Scientist: The target is a bacterial 3-keto-disaccharide hydrolase domain-containing protein, or possibly one domain of it: MAAASAACGTAQAPAPANDPDAREWIQLFNGRDLEGWTPKFSKHPLGENLHDTFRVQDGQLQVRYDNWTTFDGEFGHLFYARPYSYYRLAAEYRFVGTQVPGGPEWAIRNNGLMLHSPDPKTMLRDQDFPISIEVQLLGGLGSGPRTTANLCTPGSNVVMNGVLHTDHCTNSTSATYDGDQWVRVEVEVHGDELIRHIIDGQTVLEYTKPQMGGGAVDPVDPAIKIDGTPMTSGFISIQAETAPADFRKIELLDLEGCTDPAASNYKRYYVKSNPAACRP

The starting design is an 89-residue minibinder: MKELEKNIFVKIENGEVKSYKGDPLPFPLQKAAWKMKRKIIKKLKEGEDAVGDVREYEDKGKKYRLTLIEVIEDPEENIVTLIFELKEI

Backbone model:
């Protein structure tokens, strides 16, 4: 007591007490550059940012096709550096401009948050899409319904209502978002136990047991795509699928960590215990 | 039952897909046809015969085969019509 009082003017303040309810969001996009992200374009090697398609401008991660003459199947994915298993992912996105010439009609105002992918080093040079759970992002077309945060399953299947669900894409119950407006999508992921898509605080789609299967990845290494394999963790990417888009936020709440209430880094919101992460 | 056969017409005008005819196609088939069209156009530009080319795809646990059965060119209008056969396999 007396020694602490003697050092009061120059002593280090005690570290702030851990708030076990304070959510510690990781900014996967840092707002400045593409540090921590690696591009993969079909027909091109891992690490090549074809035509400067992914870029950072005005604090936004942007997908742009202004340096392209035409699109000929060079689908792109920008991968974050490490995999995750239990997390809440959030992104704020908008569609701008017009589709690159040669882009397919189904990809107008289209992007995706690709989840649970194998390491992008395993993608073949000419592979079109990663094996993944795709949280499909769609902008409206000015008329008629077009939901967002849909499910597509490149090289994967899921279970819905206790039944293996093999549809390539399944619409969510979201509204349609026309124009250049910002949209916030969130995805809750609990390994292979539960995946939930969320728009404006509402669950719009939910499923379990993501696993390898089906088609829609071509070519793909058959040593990597082993149908029936549970997809319990994996890499996260965003797409360049012919439509210009902006992301102003991509953030992740890791739900795996120390669940011991006595630990200095305990969080009440963790859903997966990792005892090795506990700090005294 | 493997009873579904359809002819799918894809019109390409000035190098762009303009239309196709038939019943509305499920989304995975539209995607497969687009990928197949790209390879066919490349073959035609190289002077190769693409009739008989196939692409298989899977949707809702069922497998399908899309076969190019006819190419109709109209160079005066700069239109290429591709006719596909769709079969469940």
């Amino acid at each position: 007591m007396a020694a602490a009082s003697a050092a009061c003017g120059t002593a280090q303040a005690p570290a702030p007490a851990n708030d076990p309810d304070a959510r510690e969001w990781i900014q996967l996009f840092n707002g400045r550059d593409l540090e921590g992200w690696t591009p993969k374009f079909s027909k091109h090697p891992l690490g090549e940012n074809l035509h400067d398609t992914f870029r950072v401008q005005d604090g936004q991660l942007q997908v742009r096709y202004d340096n392209w003459t035409t699109f000929d199947g060079e689908f792109g994915h920008l991968f974050y550096a490490r995999p995750y298993s239990y997390y809440r992912l959030a992104a704020e996105y908008r569609f701008v401009g017009t589709q690159v010439p040669g882009g397919p009609e189904w990809a107008i105002r289209n992007n995706g948050l690709m989840l649970h992918s194998p390491d992008p080093k395993t993608m073949l040079r000419d592979q079109d899409f990663p094996i993944s759970i795709e949280v499909q992002l769609l902008g409206g077309l000015g008329s008629g319904p077009r939901t967002t945060a849909n499910l597509c399953t490149p090289g994967s299947n899921v279970v819905m209502n206790g039944v293996l669900h093999t549809d390539h894409c399944t619409n969510s119950t979201s509204a349609t978002y026309d124009g250049d407006q910002w949209v916030r999508v969130e995805v809750e992921v609990h390994g292979d136990e539960l995946i939930r898509h969320i728009i404006d605080g509402q669950t719009v789609l939910e499923y379990t047991k993501p696993q390898m299967g089906g088609g829609a990845v071509d070519p793909v290494d058959p040593a990597i795509k082993i149908d029936g394999t549970p997809m319990t963790s994996g890499f996260i990417s965003i797409q360049a699928e012919t439509a210009p888009a902006d992301f102003r936020k991509i953030e992740l709440l890791d739900l795996e960590g120390c669940t011991d209430p006595a630990a200095s880094n305990y969080k009440r919101y963790y859903v997966k215990s990792n005892p090795a992460a506990c700090r005294p | 039952m493997k009873e579904l056969e359809k002819n799918i017409f894809v019109k390409i005008e000035n190098g762009e897909v303009k239309s196709y005819k038939g019943d509305p196609l499920p989304f995975p088939l539209q995607k497969a046809a687009w990928k197949m069209k790209r390879k066919i156009i490349k073959k035609l530009k190289e002077g190769e015969d693409a009739v008989g080319d196939v692409r298989e795809y899977e949707d809702k646990g069922k497998k399908y085969r899309l076969t190019l059965i006819e190419v109709i060119e109209d160079p005066e209008e700069n239109i290429v019509t591709l006719i596909f056969e769709l079969k469940e396999i």

How does it sit on the target?

Colleague: The structures and binding effects, however plausible, are all computed rather than measured. The binder lays its first helix against a group of target loops. Along that helix, Phe27 rests on the target's Trp106, His168 and Cys169, Lys31 on Trp106 and Phe129, and Trp34 on Phe71, Gly73, Phe75 and Pro104. The binder's Lys35, Arg38 and Arg55 form salt bridges with the target's Asp128, Asp72 and Asp218, respectively.

Scientist: With that as the current lead, I'm worried that the binder mutations Val17→Phe and Glu58→Gln might wreck binding. Should I be?

Colleague: No, predicted binding stays about the same. Position 17, on the second strand, only grazes the target's Glu105 with either side chain. On the third strand, Gln58 sits more snugly against the target's Gly214 than glutamate does, while the binder's Arg38 loses its packing on Asp72. Neither mutation is kept.

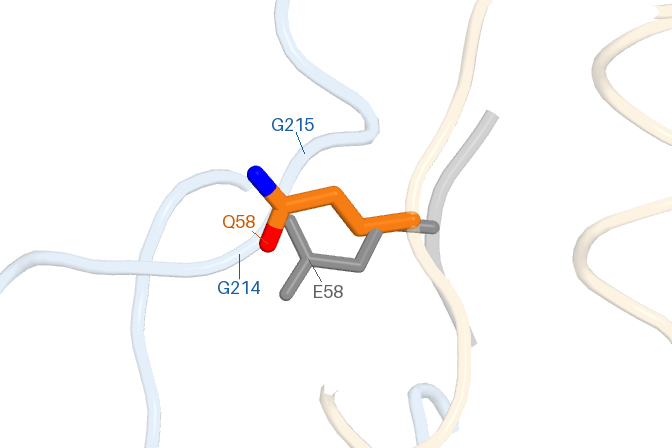
Glu58→Gln beside the target's Gly214 and Gly215, with the old side chain gray, the new one orange and target residues blue. The close-ups each come from a single predicted structure, whose polar contacts are dashed; the text counts only contacts that most of the models share.

Scientist: If the current lead acquires Trp34→Tyr, which way does binding move?

Colleague: Probably nowhere; the prediction is flat. Tyrosine keeps the target's Phe71 and Pro104, exchanges Gly73 and Phe75 for Trp106, and hydrogen-bonds to the backbone of Gly102. The new contacts may simply offset those lost with the larger ring. The current lead stands.

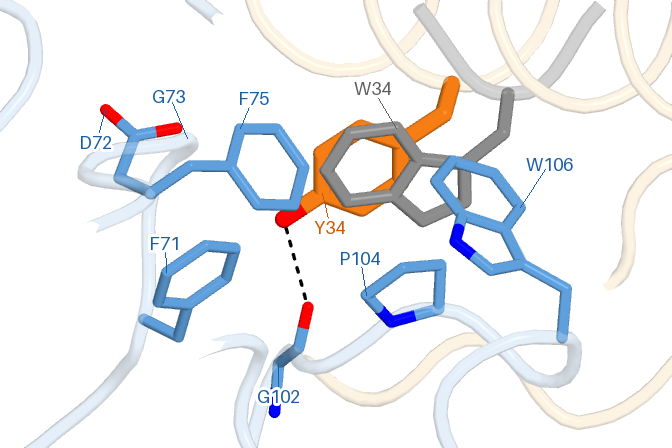
Trp34→Tyr among the target's Phe71, Phe75, Gly102, Pro104 and Trp106.

Scientist: Should I prioritize a design with Val17→His and Trp34→Ser?

Colleague: No, predicted binding falls. This design has no reliable bound position, so its contacts are unknown. Serine is probably too small to cover the target's Phe71, Phe75 and Pro104 as tryptophan does, although His17 could share the blame.

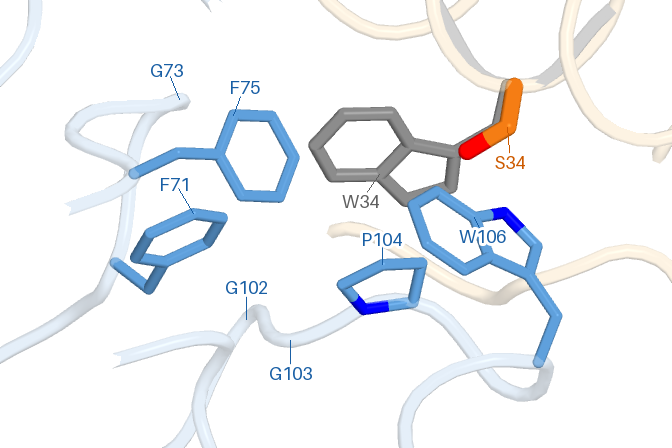
Trp34→Ser, overlaid on the earlier design's pose, near the target's Phe71, Phe75 and Pro104.

Scientist: Is binding preserved with Trp34→Val and Glu58→Thr?

Colleague: No, it's predicted to be reduced, and the binder's placement is again uncertain. Valine is hydrophobic, but it is short and its branched shape suits a helix poorly. Greasiness alone may not be enough at position 34, though the effect of Thr58 can't be separated out.

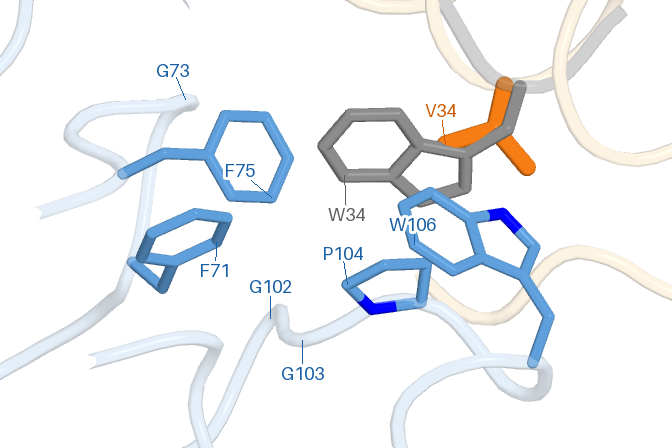
Trp34→Val, overlaid on the earlier design's pose, near the target's Phe71, Phe75 and Pro104.

Scientist: In short, what is the expected effect of Lys31→Pro with Trp34→Phe?

Colleague: They're expected to diminish binding. No dependable arrangement emerges to show what becomes of either residue's contacts. Proline lacks the backbone hydrogen that a helix uses for bonding, so it may distort the main binding helix. That makes this a poor test of phenylalanine at 34.

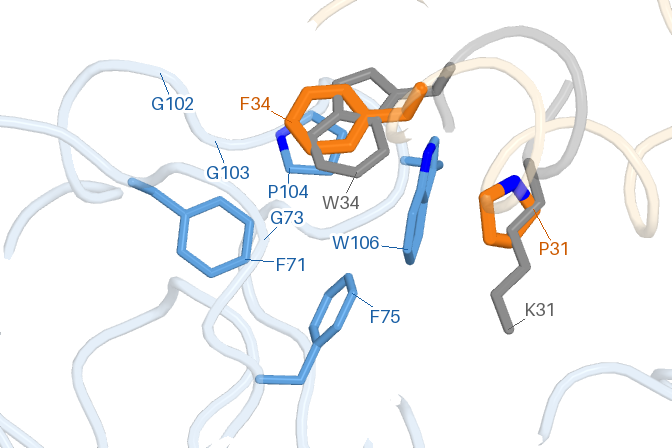
Trp34→Phe and Lys31→Pro with the target's Phe71, Phe75, Pro104 and Trp106.

Scientist: Does Pro28→Ile sacrifice binding strength?

Colleague: No, computed strength is preserved. Pro28, in the first helix, just brushes the target's His168, whereas isoleucine lies against both His168 and Ala216. The extra contact brings no clear benefit, and the starting design remains the current lead.

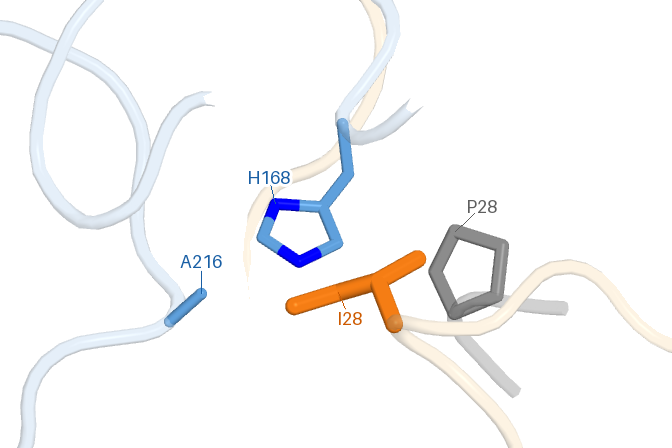
Pro28→Ile beside the target's His168 and Ala216.

Scientist: Should I worry about Trp34→Lys together with Lys60→Tyr?

Colleague: Yes, binding is predicted to worsen. Lysine offers a flexible, charged chain to the largely nonpolar patch that Trp34 covers, a plausible mismatch. The other mutation replaces a binder loop residue that leans on the target's Asp167. Without a trustworthy pose, I can't divide the loss between them.

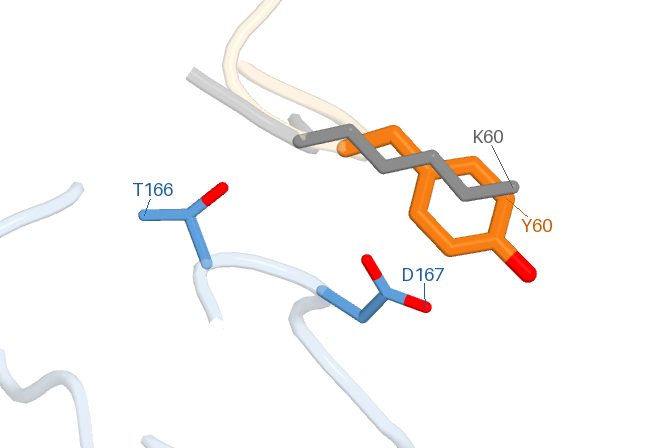
Lys60→Tyr, overlaid on the earlier design's pose, near the target's Thr166 and Asp167.

Scientist: Suppose the current lead acquires Lys31→Tyr. Where does binding go?

Colleague: Upward, and by a large predicted margin. Like lysine, tyrosine lies against the target's Trp106 and Phe129, but it also packs against Asp128 and hydrogen-bonds to it. The binder's Trp34 gains contact with Trp106 too. The site seems to suit a rigid ring that meets aromatic neighbors while presenting a hydroxyl to the acid. This design becomes the current lead.

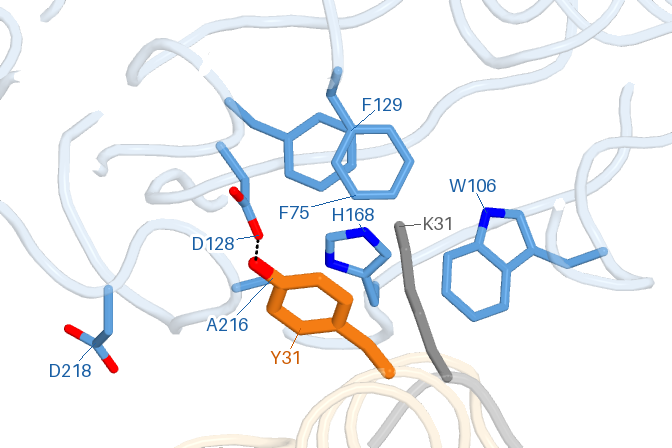
Lys31→Tyr among the target's Trp106, Asp128, Phe129 and Asp218.

Scientist: Is Tyr31→Ala with Lys42→Ile worth prioritizing?

Colleague: No, predicted binding falls steeply, and the binder has no convincing placement. Alanine has neither the ring to reach the target's Trp106 and Phe129 nor the hydroxyl for Asp128. The binder's Lys42, farther along the helix, makes no consistent target contact, so losing tyrosine is the likelier cause.

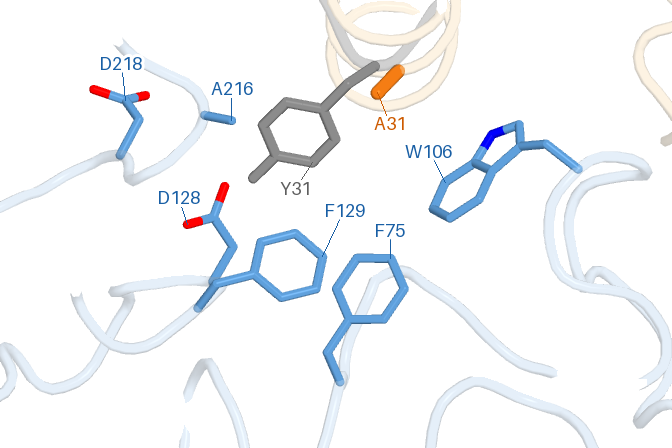
Tyr31→Ala with the target's Trp106, Asp128 and Phe129.

Scientist: Does binding hold up with Phe27→Thr?

Colleague: No, it's reduced in the prediction. Phenylalanine spans the target's Trp106 and His168, while threonine loses the first and hardly reaches the second. As the only mutation here, it points to a need for a large, probably aromatic, side chain. Phe27 stays.

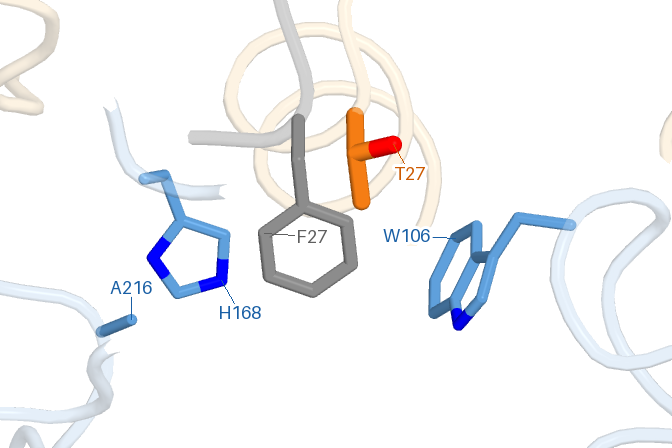
Phe27→Thr near the target's Trp106, His168 and Ala216.

Scientist: Briefly, what should I expect from Ile12→Tyr and Pro28→Met?

Colleague: They're expected to enhance binding. Methionine keeps proline's contact with the target's His168 and extends to Gly215. The binder's Tyr31 and Lys35 both gain hydrogen bonds to the backbone of the target's Asp218, though Tyr31 slips off Trp106 and the binder's Glu58 off Gly214.

Position 12, on the first strand, has no lasting target contact before or after. Flexible methionine may fit these loops in a way that branched isoleucine doesn't, but the backgrounds differ, and Tyr12 could act indirectly. Both mutations join the current lead.

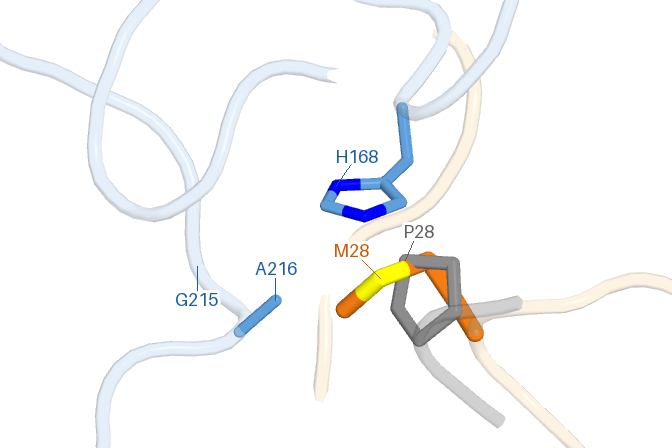
Pro28→Met beside the target's His168, Gly215 and Ala216.

Scientist: I'm worried Tyr20→Phe and Tyr31→Lys might hurt binding. Should I be?

Colleague: Yes, it's predicted to worsen greatly. Lys31 forms a salt bridge with the target's Asp128, touches Trp106 and Phe129, and hydrogen-bonds to the backbone of Ala216. However, tyrosine's packing on Asp128 and its bond to the Asp218 backbone are gone. In a binder loop, position 20 also loses its faint contact with the target's Glu105 and Trp106. Both may matter, but the earlier single mutation at 31 suggests that matching the charge is no substitute for tyrosine.

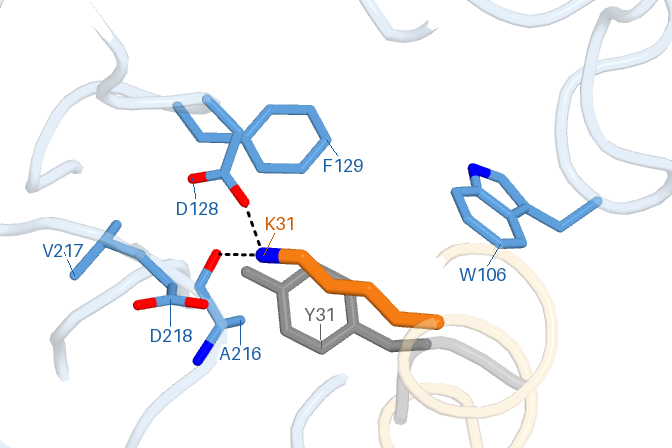
Tyr31→Lys among the target's Trp106, Asp128, Phe129, Ala216 and Asp218.

Scientist: If the current lead takes on Trp34→Tyr and Arg38→Leu, which direction does binding move?

Colleague: Upward, according to the prediction. Tyr34 retains the target's Phe71, Pro104 and Trp106, adds Phe75, and hydrogen-bonds to the backbone of Gly102. The binder's Tyr31 also regains Trp106. One helical turn beyond 34, Leu38 nestles against the target's Asp72 and Gly73. It gives up arginine's salt bridge and backbone hydrogen bond with Asp72, but removes a positive charge near the target's Lys43.

Since Trp34→Tyr alone is neutral in the starting design, the gain may come from relieving that repulsion, or from tyrosine fitting better among its new neighbors. Both mutations are carried forward.

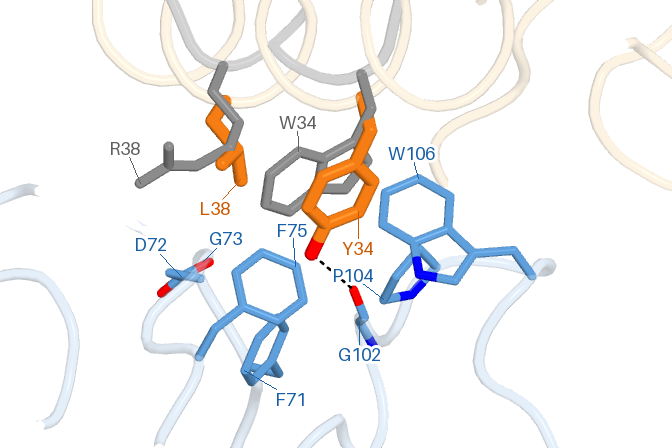
Trp34→Tyr and Arg38→Leu with the target's Phe71, Asp72, Gly73, Phe75, Gly102 and Trp106.

Scientist: When choosing binders to make, should I favor Phe27→Ala with Tyr31→Gln?

Colleague: No, computed binding drops sharply. Ala27 no longer reaches the target's Trp106 or His168. Gln31 keeps only Trp106, losing the packing on Asp128, Phe129 and Ala216 along with tyrosine's hydrogen bonds. The binder's Tyr20, Met28 and Gln30 lose contacts as well, which suggests that removing both rings loosens the wider interface.

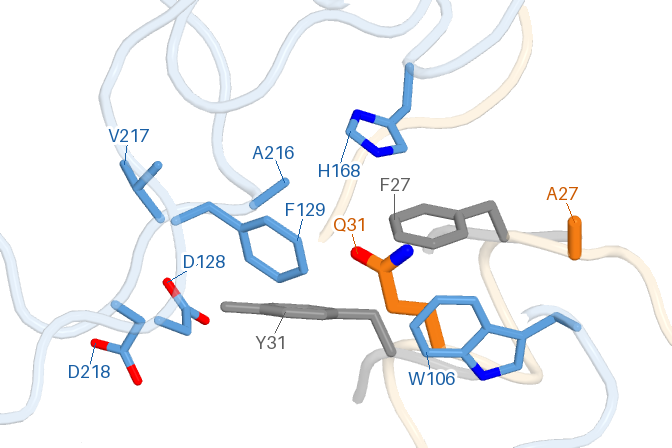
Tyr31→Gln and Phe27→Ala near the target's Trp106, Asp128, Phe129 and His168.

Scientist: Is binding preserved in the design with Tyr34→His and Lys35→Thr?

Colleague: No, it's predicted to be much weaker. Histidine only skims the target's Phe71, Gly73 and Phe75, and the bond to Gly102 disappears. Threonine loses lysine's salt bridge to the target's Asp128 and its hold on Asp218. A smaller, more polar ring and a short, uncharged neighbor probably both contribute.

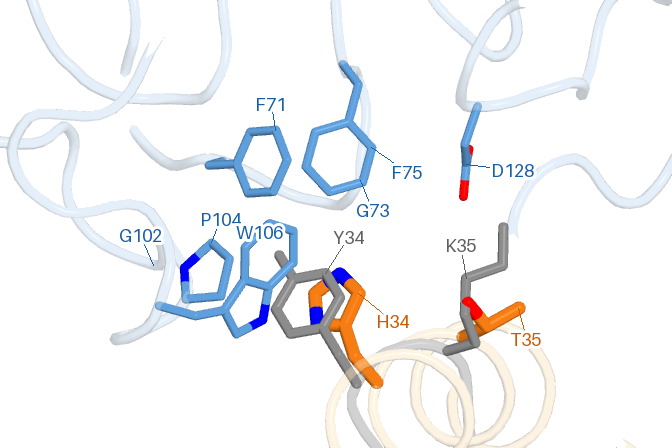
Tyr34→His and Lys35→Thr with the target's Phe71, Phe75, Gly102 and Asp128.

Scientist: Does Lys21→Ala sacrifice any strength?

Colleague: No, modelled strength is essentially preserved. Lys21, in a binder loop, rests against the target's Glu105, which alanine scarcely reaches. That contact appears dispensable, but removing it gains nothing, so the current lead keeps lysine.

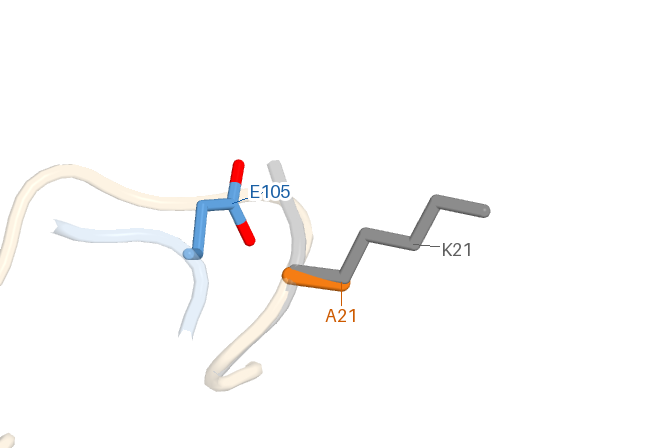
Lys21→Ala beside the target's Glu105.

Scientist: Which design is best overall?

Colleague: The one carrying Ile12→Tyr, Pro28→Met, Lys31→Tyr, Trp34→Tyr and Arg38→Leu. It is predicted to bind far better than the start, and its interface is modelled with confidence: MKELEKNIFVKYENGEVKSYKGDPLPFMLQYAAYKMKLKIIKKLKEGEDAVGDVREYEDKGKKYRLTLIEVIEDPEENIVTLIFELKEI

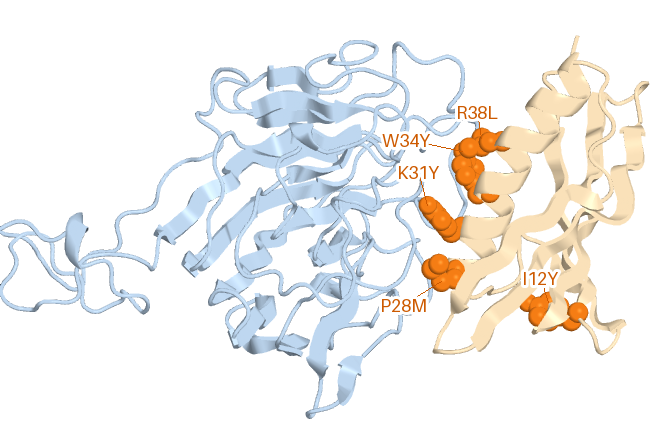
The whole final complex, with the target pale blue, the binder pale orange and side chains that differ from the start as orange spheres.

Scientist: So what does this target want from a binder?

Colleague: The predictions favor a helix presenting aromatic side chains at binder positions 27, 31 and 34 around the target's Trp106. The clearest preference is tyrosine at 31, combining ring packing with a hydrogen bond to the target's Asp128. Phenylalanine suits 27, and either tyrosine or tryptophan suits 34. With less certainty, because the evidence comes from paired mutations, they favor methionine at 28, leucine at 38 near the target's Asp72, and lysine at 35 to engage its Asp128 and Asp218.

The binder's contact from Lys21 seems to matter little. What the predictions argue against is shrinking 27, replacing Tyr31 even with a residue that makes a salt bridge, risking proline at that point in the helix, or putting a small or charged side chain at 34.